Engineer: The target is an OST-HTH/LOTUS domain-containing protein from Frankiaceae.

Target sequence: MPSPDADTPQVAVAAPPKKRKKAKTTPVAPPTRATTAELRADTALVSRLREAVMANVGPDGWTHLSAVGSAIRKHPAVVLKTYGYSRLKDLMVATDLFELQRNGSGTSGPVHARVK

Starting minibinder: MSKKEEKKIVKALADLFNDYADNQAARGPGEDIKKLIEKYKKRLGKIVDKNKENAKKLRKIFEKLYGSLPKETRKDLKEVKEEFEKRIKK

A model of the two together, with the target as the first chain:
């Protein structure tokens, strides 16, 4: 009778058995949004955002968010949806590296940013 | 025009420009912005039509907000500015 355990993985070292407890390192469905820690660990993202803000500071010390958006668009490695965000404002708030406010009319004007 | 109505108009126009900033960062370089531009022209037309009685004030608000945009953004949104000017004229 041939050995019917042809599925016996001699190479298996037994450690990665067929049931390696999927819960151990199996990626869970991640949150739709990157966390503050994950955003800050992304050096390319942080550098691009800081550069965009610093390069476009207006006379009042604040940077118009559209300038940040235009600068970021030039860097294909930085796309909001990659991090689970649909609004640039929300991503920048989530990094906790920038102050954001509407300038010009209290809560009514365009959104601006400043490096903390 | 009341101060409350003015704030609503400022916010509506500012939100249009803020939405552009968000879509710029959400889109890769070279992606077509034509659909966004048409969306903004439609939104702008509604704002202008709703506030034609206040055309002078509306123009002043628009020019201030548009003029505060970075140069590259003004180039990208030139058609939106042209639509505003077309609609505000009677």
């Amino acid at each position: 009778m041939p050995s019917p355990d042809a599925d016996t993985p001699q190479v298996a070292v037994a450690a990665p058995p067929k049931k390696r407890k999927k819960a151990k390192t199996t990626p869970v469905a991640p949150p739709t949004r990157a966390t503050t820690a994950e955003l800050r660990a992304d050096t390319a993202l942080v550098s691009r955002l800081r550069e965009a803000v610093m390069a476009n500071v207006g006379p009042d010390g604040w940077t118009h968010l559209s300038a940040v958006g235009s600068a970021i668009r030039k860097h294909p490695a930085v796309v909001l949806k990659t991090y689970g965000y649909s609004r640039l404002k929300d991503l920048m708030v989530a990094t906790d590296l920038f102050e954001l406010q509407r300038n010009g009319s209290g809560t009514s004007g365009p959104v601006h940013a400043r490096v903390k | 025009m009341s101060k409350k109505e003015e704030k609503k108009i400022v916010k509506a126009l500012a939100d249009l420009f803020n939405d552009y900033a968000d879509n710029q960062a959400a889109r890769g370089p070279g992606e077509d912005i034509k659909k966004l531009i048409e969306k903004y022209k439609k939104r702008l037309g509604k704002i202008v039509d709703k506030n034609k009685e206040n055309a002078k004030k509306l123009r002043k608000i628009f020019e201030k907000l548009y003029g505060s945009l970075p140069k590259e953004t003004r180039k990208d949104l030139k058609e939106v500015k042209e639509e505003f000017e077309k609609r505000i004229k009677k």

Analyst: All structures and effects on binding described here are computed, not measured.

Engineer: Round 1 is T73Y. Thr73, in the binder's helix 4, rests against target Ser66 and hydrogen-bonds to Ser70. What does tyrosine do?

Analyst: The modelled interface deteriorates, so the starting design remains the reference, our best so far. The variant has no reliable pose. The ring may be too large to fit beside those serines.

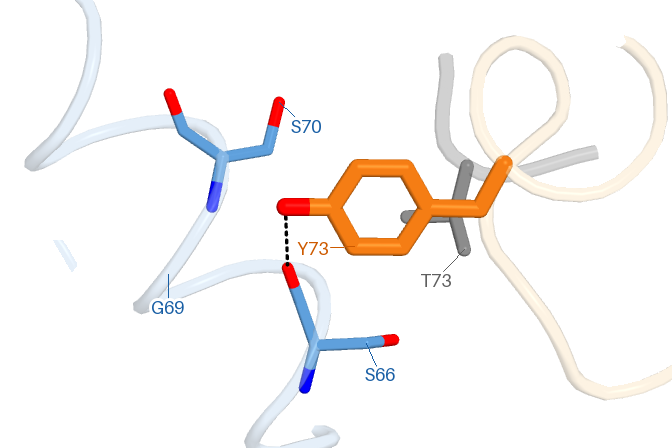
T73Y near target Ser66, Gly69 and Ser70, with the old side chain gray, the new one orange and target residues blue. These views use one predicted model apiece and draw its polar contacts as dashes; the text goes by what most predictions agree on, which may be fewer bonds.

Engineer: Round 2 is N18W, in helix 1. Asn18 touches target Val111 and hydrogen-bonds to its backbone.

Analyst: The modelled interface deteriorates sharply, and the binder's placement becomes uncertain. Tryptophan probably cannot reproduce a small polar group's close approach to that strand.

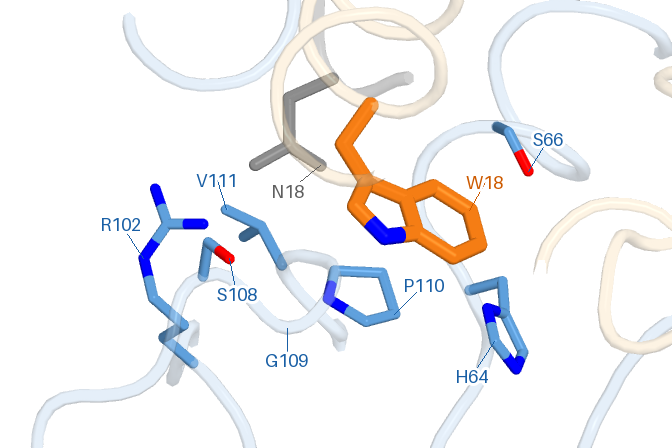
N18W with target Arg102, Pro110 and Val111.

Engineer: Round 3 returns to the threonine beside target Ser66 and Ser70. How does T73H fare?

Analyst: There is a large deterioration in the modelled interface, with no dependable pose. Both rings tried here lose to threonine, suggesting that the site prefers a compact side chain.

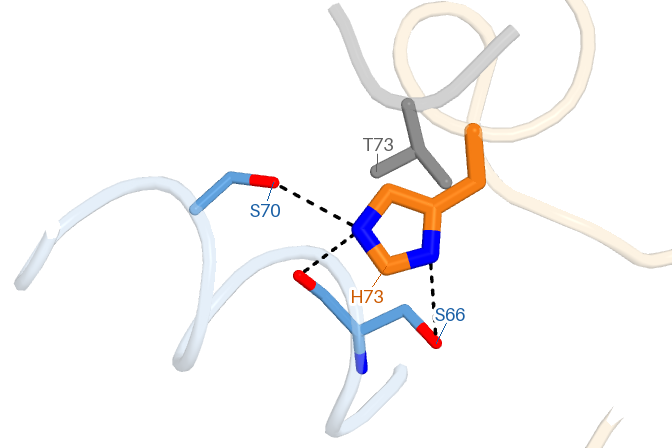
T73H beside target Ser66 and Ser70.

Engineer: Round 4 is D22K. Asp22, in helix 1, lies against target Arg87 and hydrogen-bonds to the Leu88 backbone.

Analyst: The modelled interface deteriorates badly, leaving no trustworthy contacts to inspect. Lysine cannot accept that hydrogen bond, and target Arg87 and Lys89 would likely repel it.

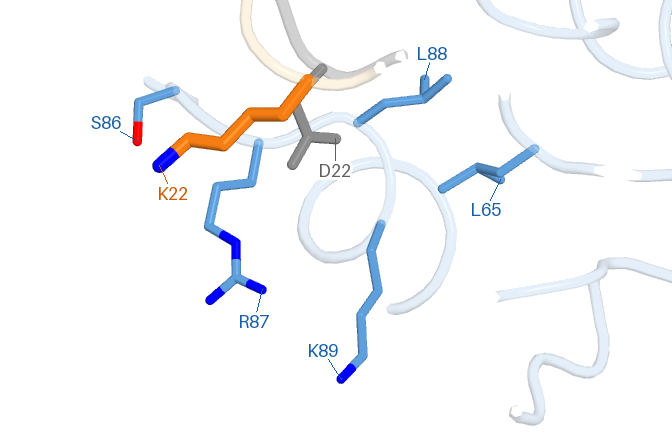
D22K laid onto the earlier design's pose, near target Arg87, Leu88 and Lys89.

Engineer: And D15K in round 5? Asp15, also in helix 1, forms a salt bridge with target Arg102.

Analyst: It makes the modelled interface deteriorate. No clear pose emerges, but reversing the charge presumably turns attraction into repulsion.

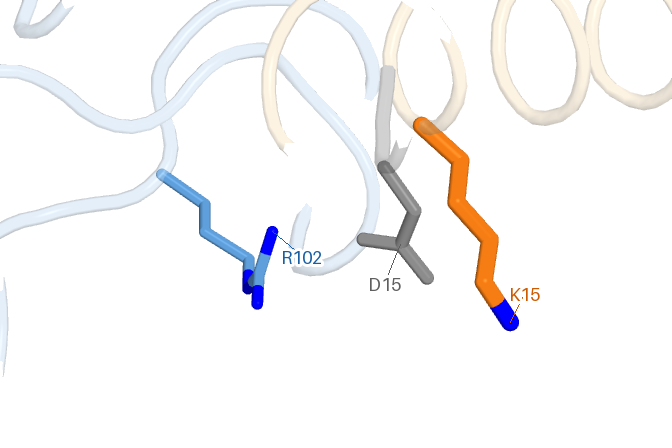
D15K beside target Arg102.

Engineer: Round 6 is A21E. This helix 1 alanine nestles against target Leu65 and Ser66.

Analyst: The modelled interface deteriorates greatly, and the binder cannot be placed with confidence. There is probably too little room for a long, charged side chain.

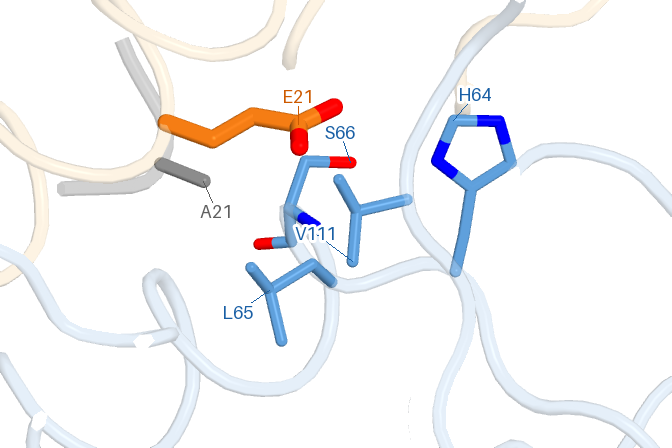
A21E with target His64, Leu65, Ser66 and Val111.

Engineer: Round 7 is R27Q. Arg27, in the loop after helix 1, sits near another positive charge, target Arg73.

Analyst: The modelled interface is essentially unchanged, so the starting design is still the reference. Gln27 only grazes Arg73. Binder Asp76 gains a salt bridge to that arginine, while Ala25 loses its backbone hydrogen bond to target Leu80. Gains and losses may cancel.

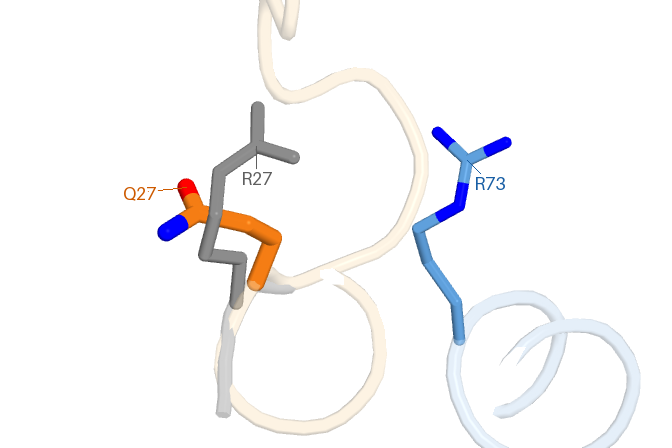
R27Q beside target Arg73.

Engineer: Round 8 replaces the same arginine near target Arg73, this time with R27P.

Analyst: The modelled interface improves, and R27P enters the reference. Pro27 merely brushes target Lys81, but binder Asp22 gains a backbone-to-backbone hydrogen bond with Leu88. Binder Ala25 picks up target Ile72 while losing its Leu80 bond and Leu88 contact. Since glutamine also removes the charge without benefit, proline may help by restricting the loop's shape.

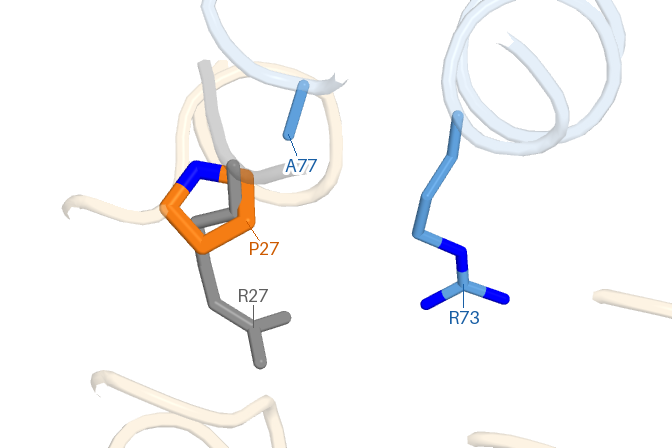
R27P with target Arg73 and Ala77.

Engineer: Round 9 is L65Y. The binder's own Leu65, in helix 3, leans on target Pro110.

Analyst: Here the modelled interface deteriorates. Tyr65 keeps no consistent contact, although binder Gln24 gains hydrogen bonds to the target backbone at Ser66 and Ser70. Leucine seems to fit the nonpolar proline ring better.

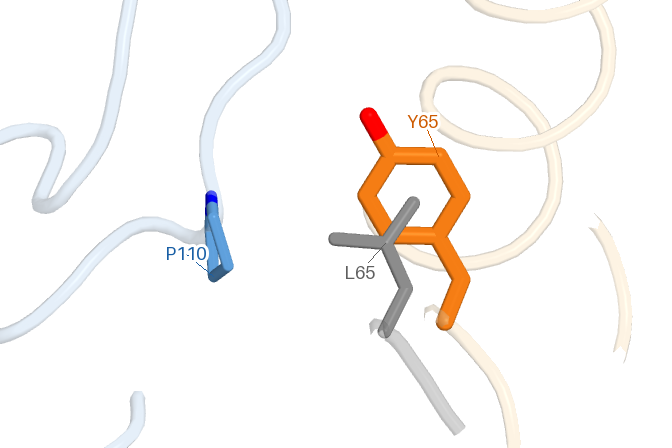
L65Y beside target Pro110.

Engineer: What about round 10, I33F? Ile33, in helix 2, contacts target Arg73.

Analyst: The modelled interface improves, so the reference becomes R27P+I33F. Phe33 still lies against Arg73, and a flat ring may suit arginine better. Binder Asp19 gains a salt bridge to target Arg87 and binder Ala25 meets Leu80, though the bridge from Asp15 to Arg102 disappears. Some of the benefit could therefore be indirect.

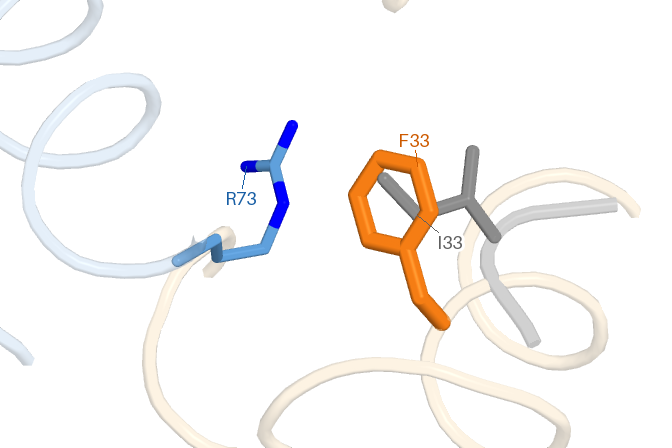
I33F beside target Arg73.

Engineer: Round 11 combines A21G+Q24G+A26N. Ala21 and Gln24 in helix 1 touch target Ser66 and Gly69 respectively, and loop residue Ala26 touches target Ser86.

Analyst: Together they make the modelled interface deteriorate. All three new residues only skim the target, and binder Asn18 loses a hydrogen bond to the Gly109 backbone. The glycines may cost packing and helix stability, but no edit is isolated.

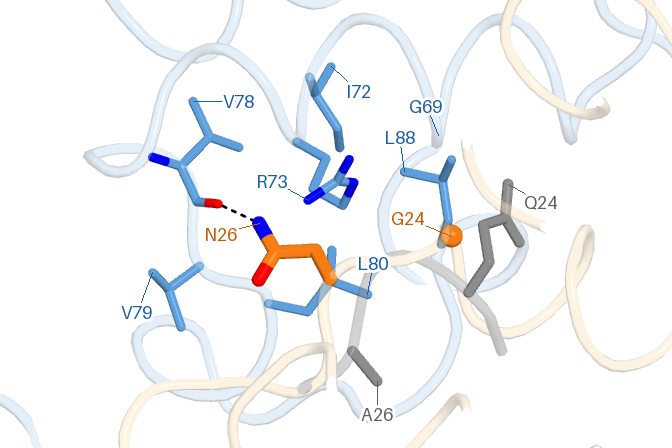
Q24G and A26N with target Gly69, Ile72, Val78 and Leu80.

Engineer: Round 12 is D22N+N23D+A26Y. Asp22 has its backbone bond to target Leu88 and a salt bridge to Lys89. Its neighbour Asn23 hardly reaches target Ser86 and Arg87, and Ala26 rests on Ser86.

Analyst: The modelled interface deteriorates. Tyr26 meets target Arg73, Leu80 and Leu88, but Asn22 keeps only glancing contacts, Asp23 has no lasting partner, and Ala25 leaves Leu80. Losing the charge at position 22 may contribute, consistent with D22K, though the other edits could matter too.

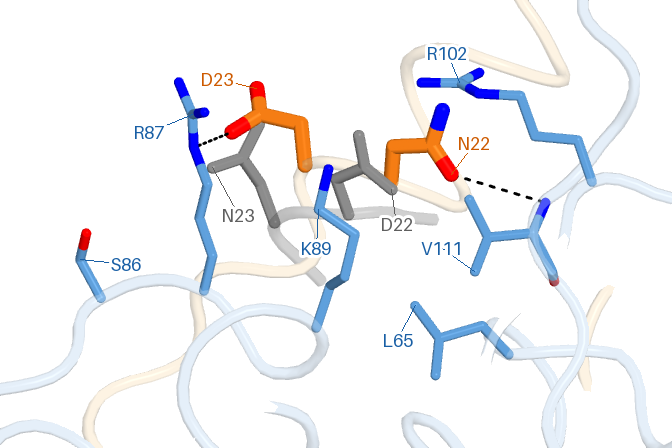
D22N and N23D near target Ser86, Arg87 and Lys89.

Engineer: Round 13 is A25G, at the end of helix 1, where Ala25 sits against target Leu80.

Analyst: The result is a deterioration of the modelled interface. Gly25 scarcely reaches Leu80, and binder Asp19 loses its bridge to Arg87. The methyl group probably supplies useful nonpolar contact and steadies the helix end.

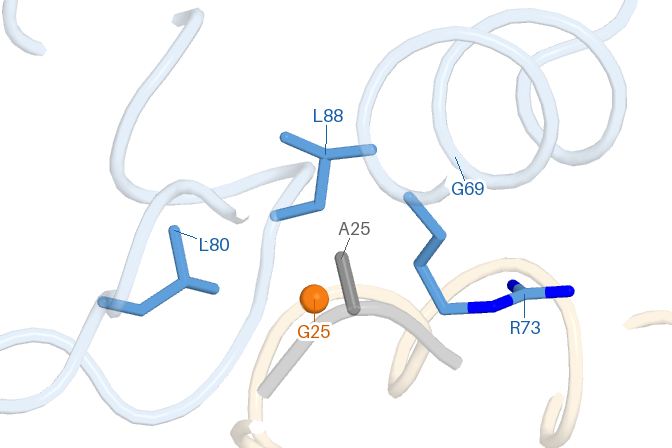
A25G with target Gly69, Arg73, Leu80 and Leu88.

Engineer: In round 14, A26G trims the loop alanine that touches target Ser86. What follows?

Analyst: The modelled interface deteriorates steeply. Gly26 has no persistent contact, and the Asp19 bridge to target Arg87 is again lost. The contacts alone hardly explain so large a drop; a floppier loop might.

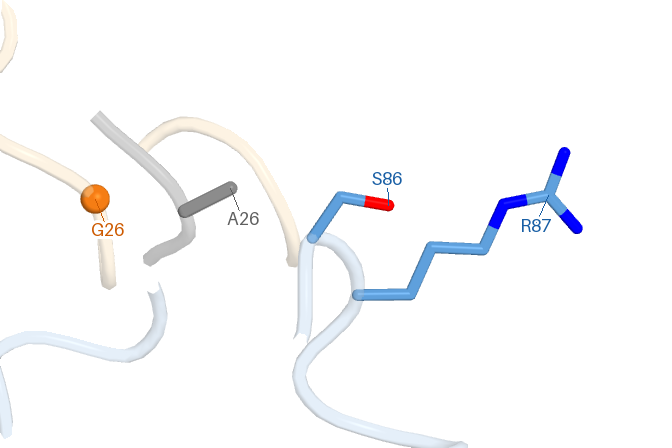
A26G beside target Ser86 and Arg87.

Engineer: Round 15 is Y20E+G28Y+F33K. Tyr20 in helix 1 and Gly28 in the loop just graze target Arg73, while Phe33 rests on it.

Analyst: The modelled interface deteriorates severely. The pose moves, Glu20 finds no stable partner, and Tyr28 only brushes target Lys81. Lys33 puts a positive charge near Arg73, a plausible cause that cannot be separated from the other edits.

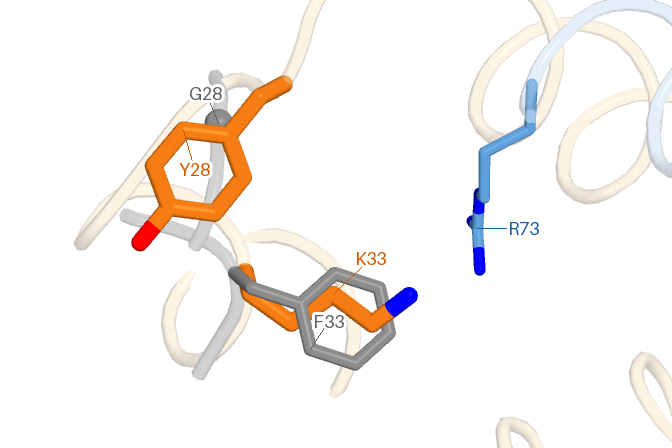
F33K and G28Y near target Arg73, with the old binder laid onto the new pose.

Engineer: Round 16 is N18D+A26N+S68E. Asn18 hydrogen-bonds to the target's Gly109 backbone, Ala26 touches target Ser86, and Ser68 in helix 3 has no regular contact.

Analyst: The modelled interface improves greatly, making this the reference. In a shifted pose, Asp18 forms a salt bridge with target Arg102 and a hydrogen bond to the Val111 backbone. Asn26 bonds to the target backbone at Leu80 and Lys81, and Glu68 to target Asn103. Binder Val10 and Ala14 settle against target Ser108 through Pro110, while Phe33 leaves Arg73 and Asp19 loses its bridge to Arg87.

The new polar contacts probably outweigh those losses, but no single edit can take the credit. A26N also appears in the losing combination of round 11, so its value may depend on its neighbours.

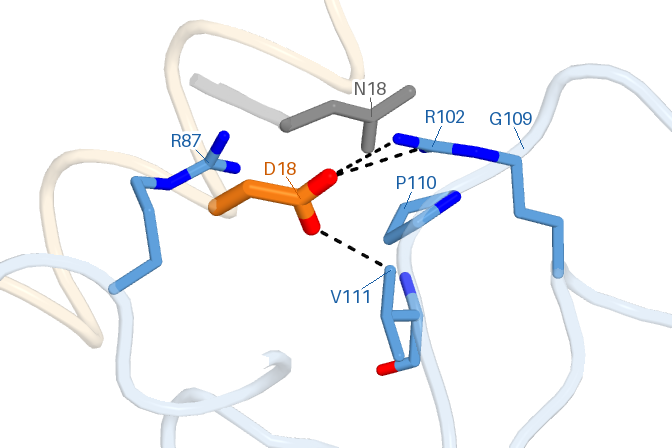
N18D with target Arg87, Arg102, Gly109, Pro110 and Val111.

Engineer: Which design is best overall?

Analyst: The one carrying N18D+A26N+R27P+I33F+S68E. Its interface is confidently predicted and, as modelled, far better than the starting one.

Final sequence: MSKKEEKKIVKALADLFDDYADNQANPGPGEDFKKLIEKYKKRLGKIVDKNKENAKKLRKIFEKLYGELPKETRKDLKEVKEEFEKRIKK

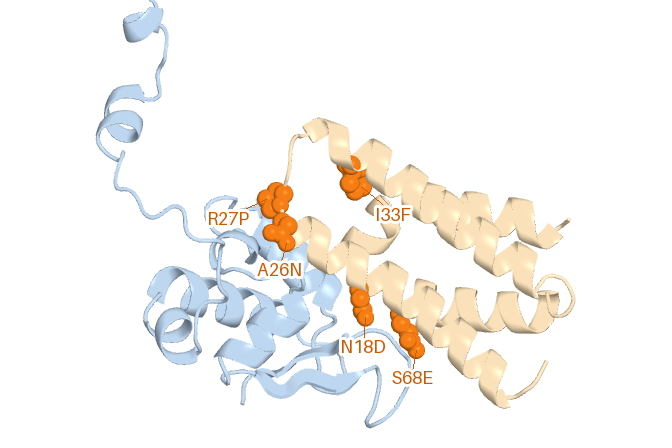
The whole final complex, with the target pale blue, the binder pale orange and side chains that differ from the start as orange spheres.

Engineer: What does this target want from a binder?

Analyst: The predictions favor an interface carried by helix 1, with acidic side chains facing the target's arginines: Asp15 and Asp18 at Arg102, and Asp22 at Arg87. Short polar groups that reach the target backbone also feature, as with Asp18 and Asn26. Alanine suits the close packing at binder positions 21 and 25, and proline suits the loop at 27.

Support comes from binder Leu65 on target Pro110, binder Glu68 at Asn103, and a compact Thr73 at Ser66. Phenylalanine at binder position 33 helps when introduced, although its Arg73 contact does not survive in the final pose.

The predictions disfavor lysine at binder positions 15 and 22, bulky rings at 18, 65 and 73, glutamate at 21, and glycine at 25 or 26.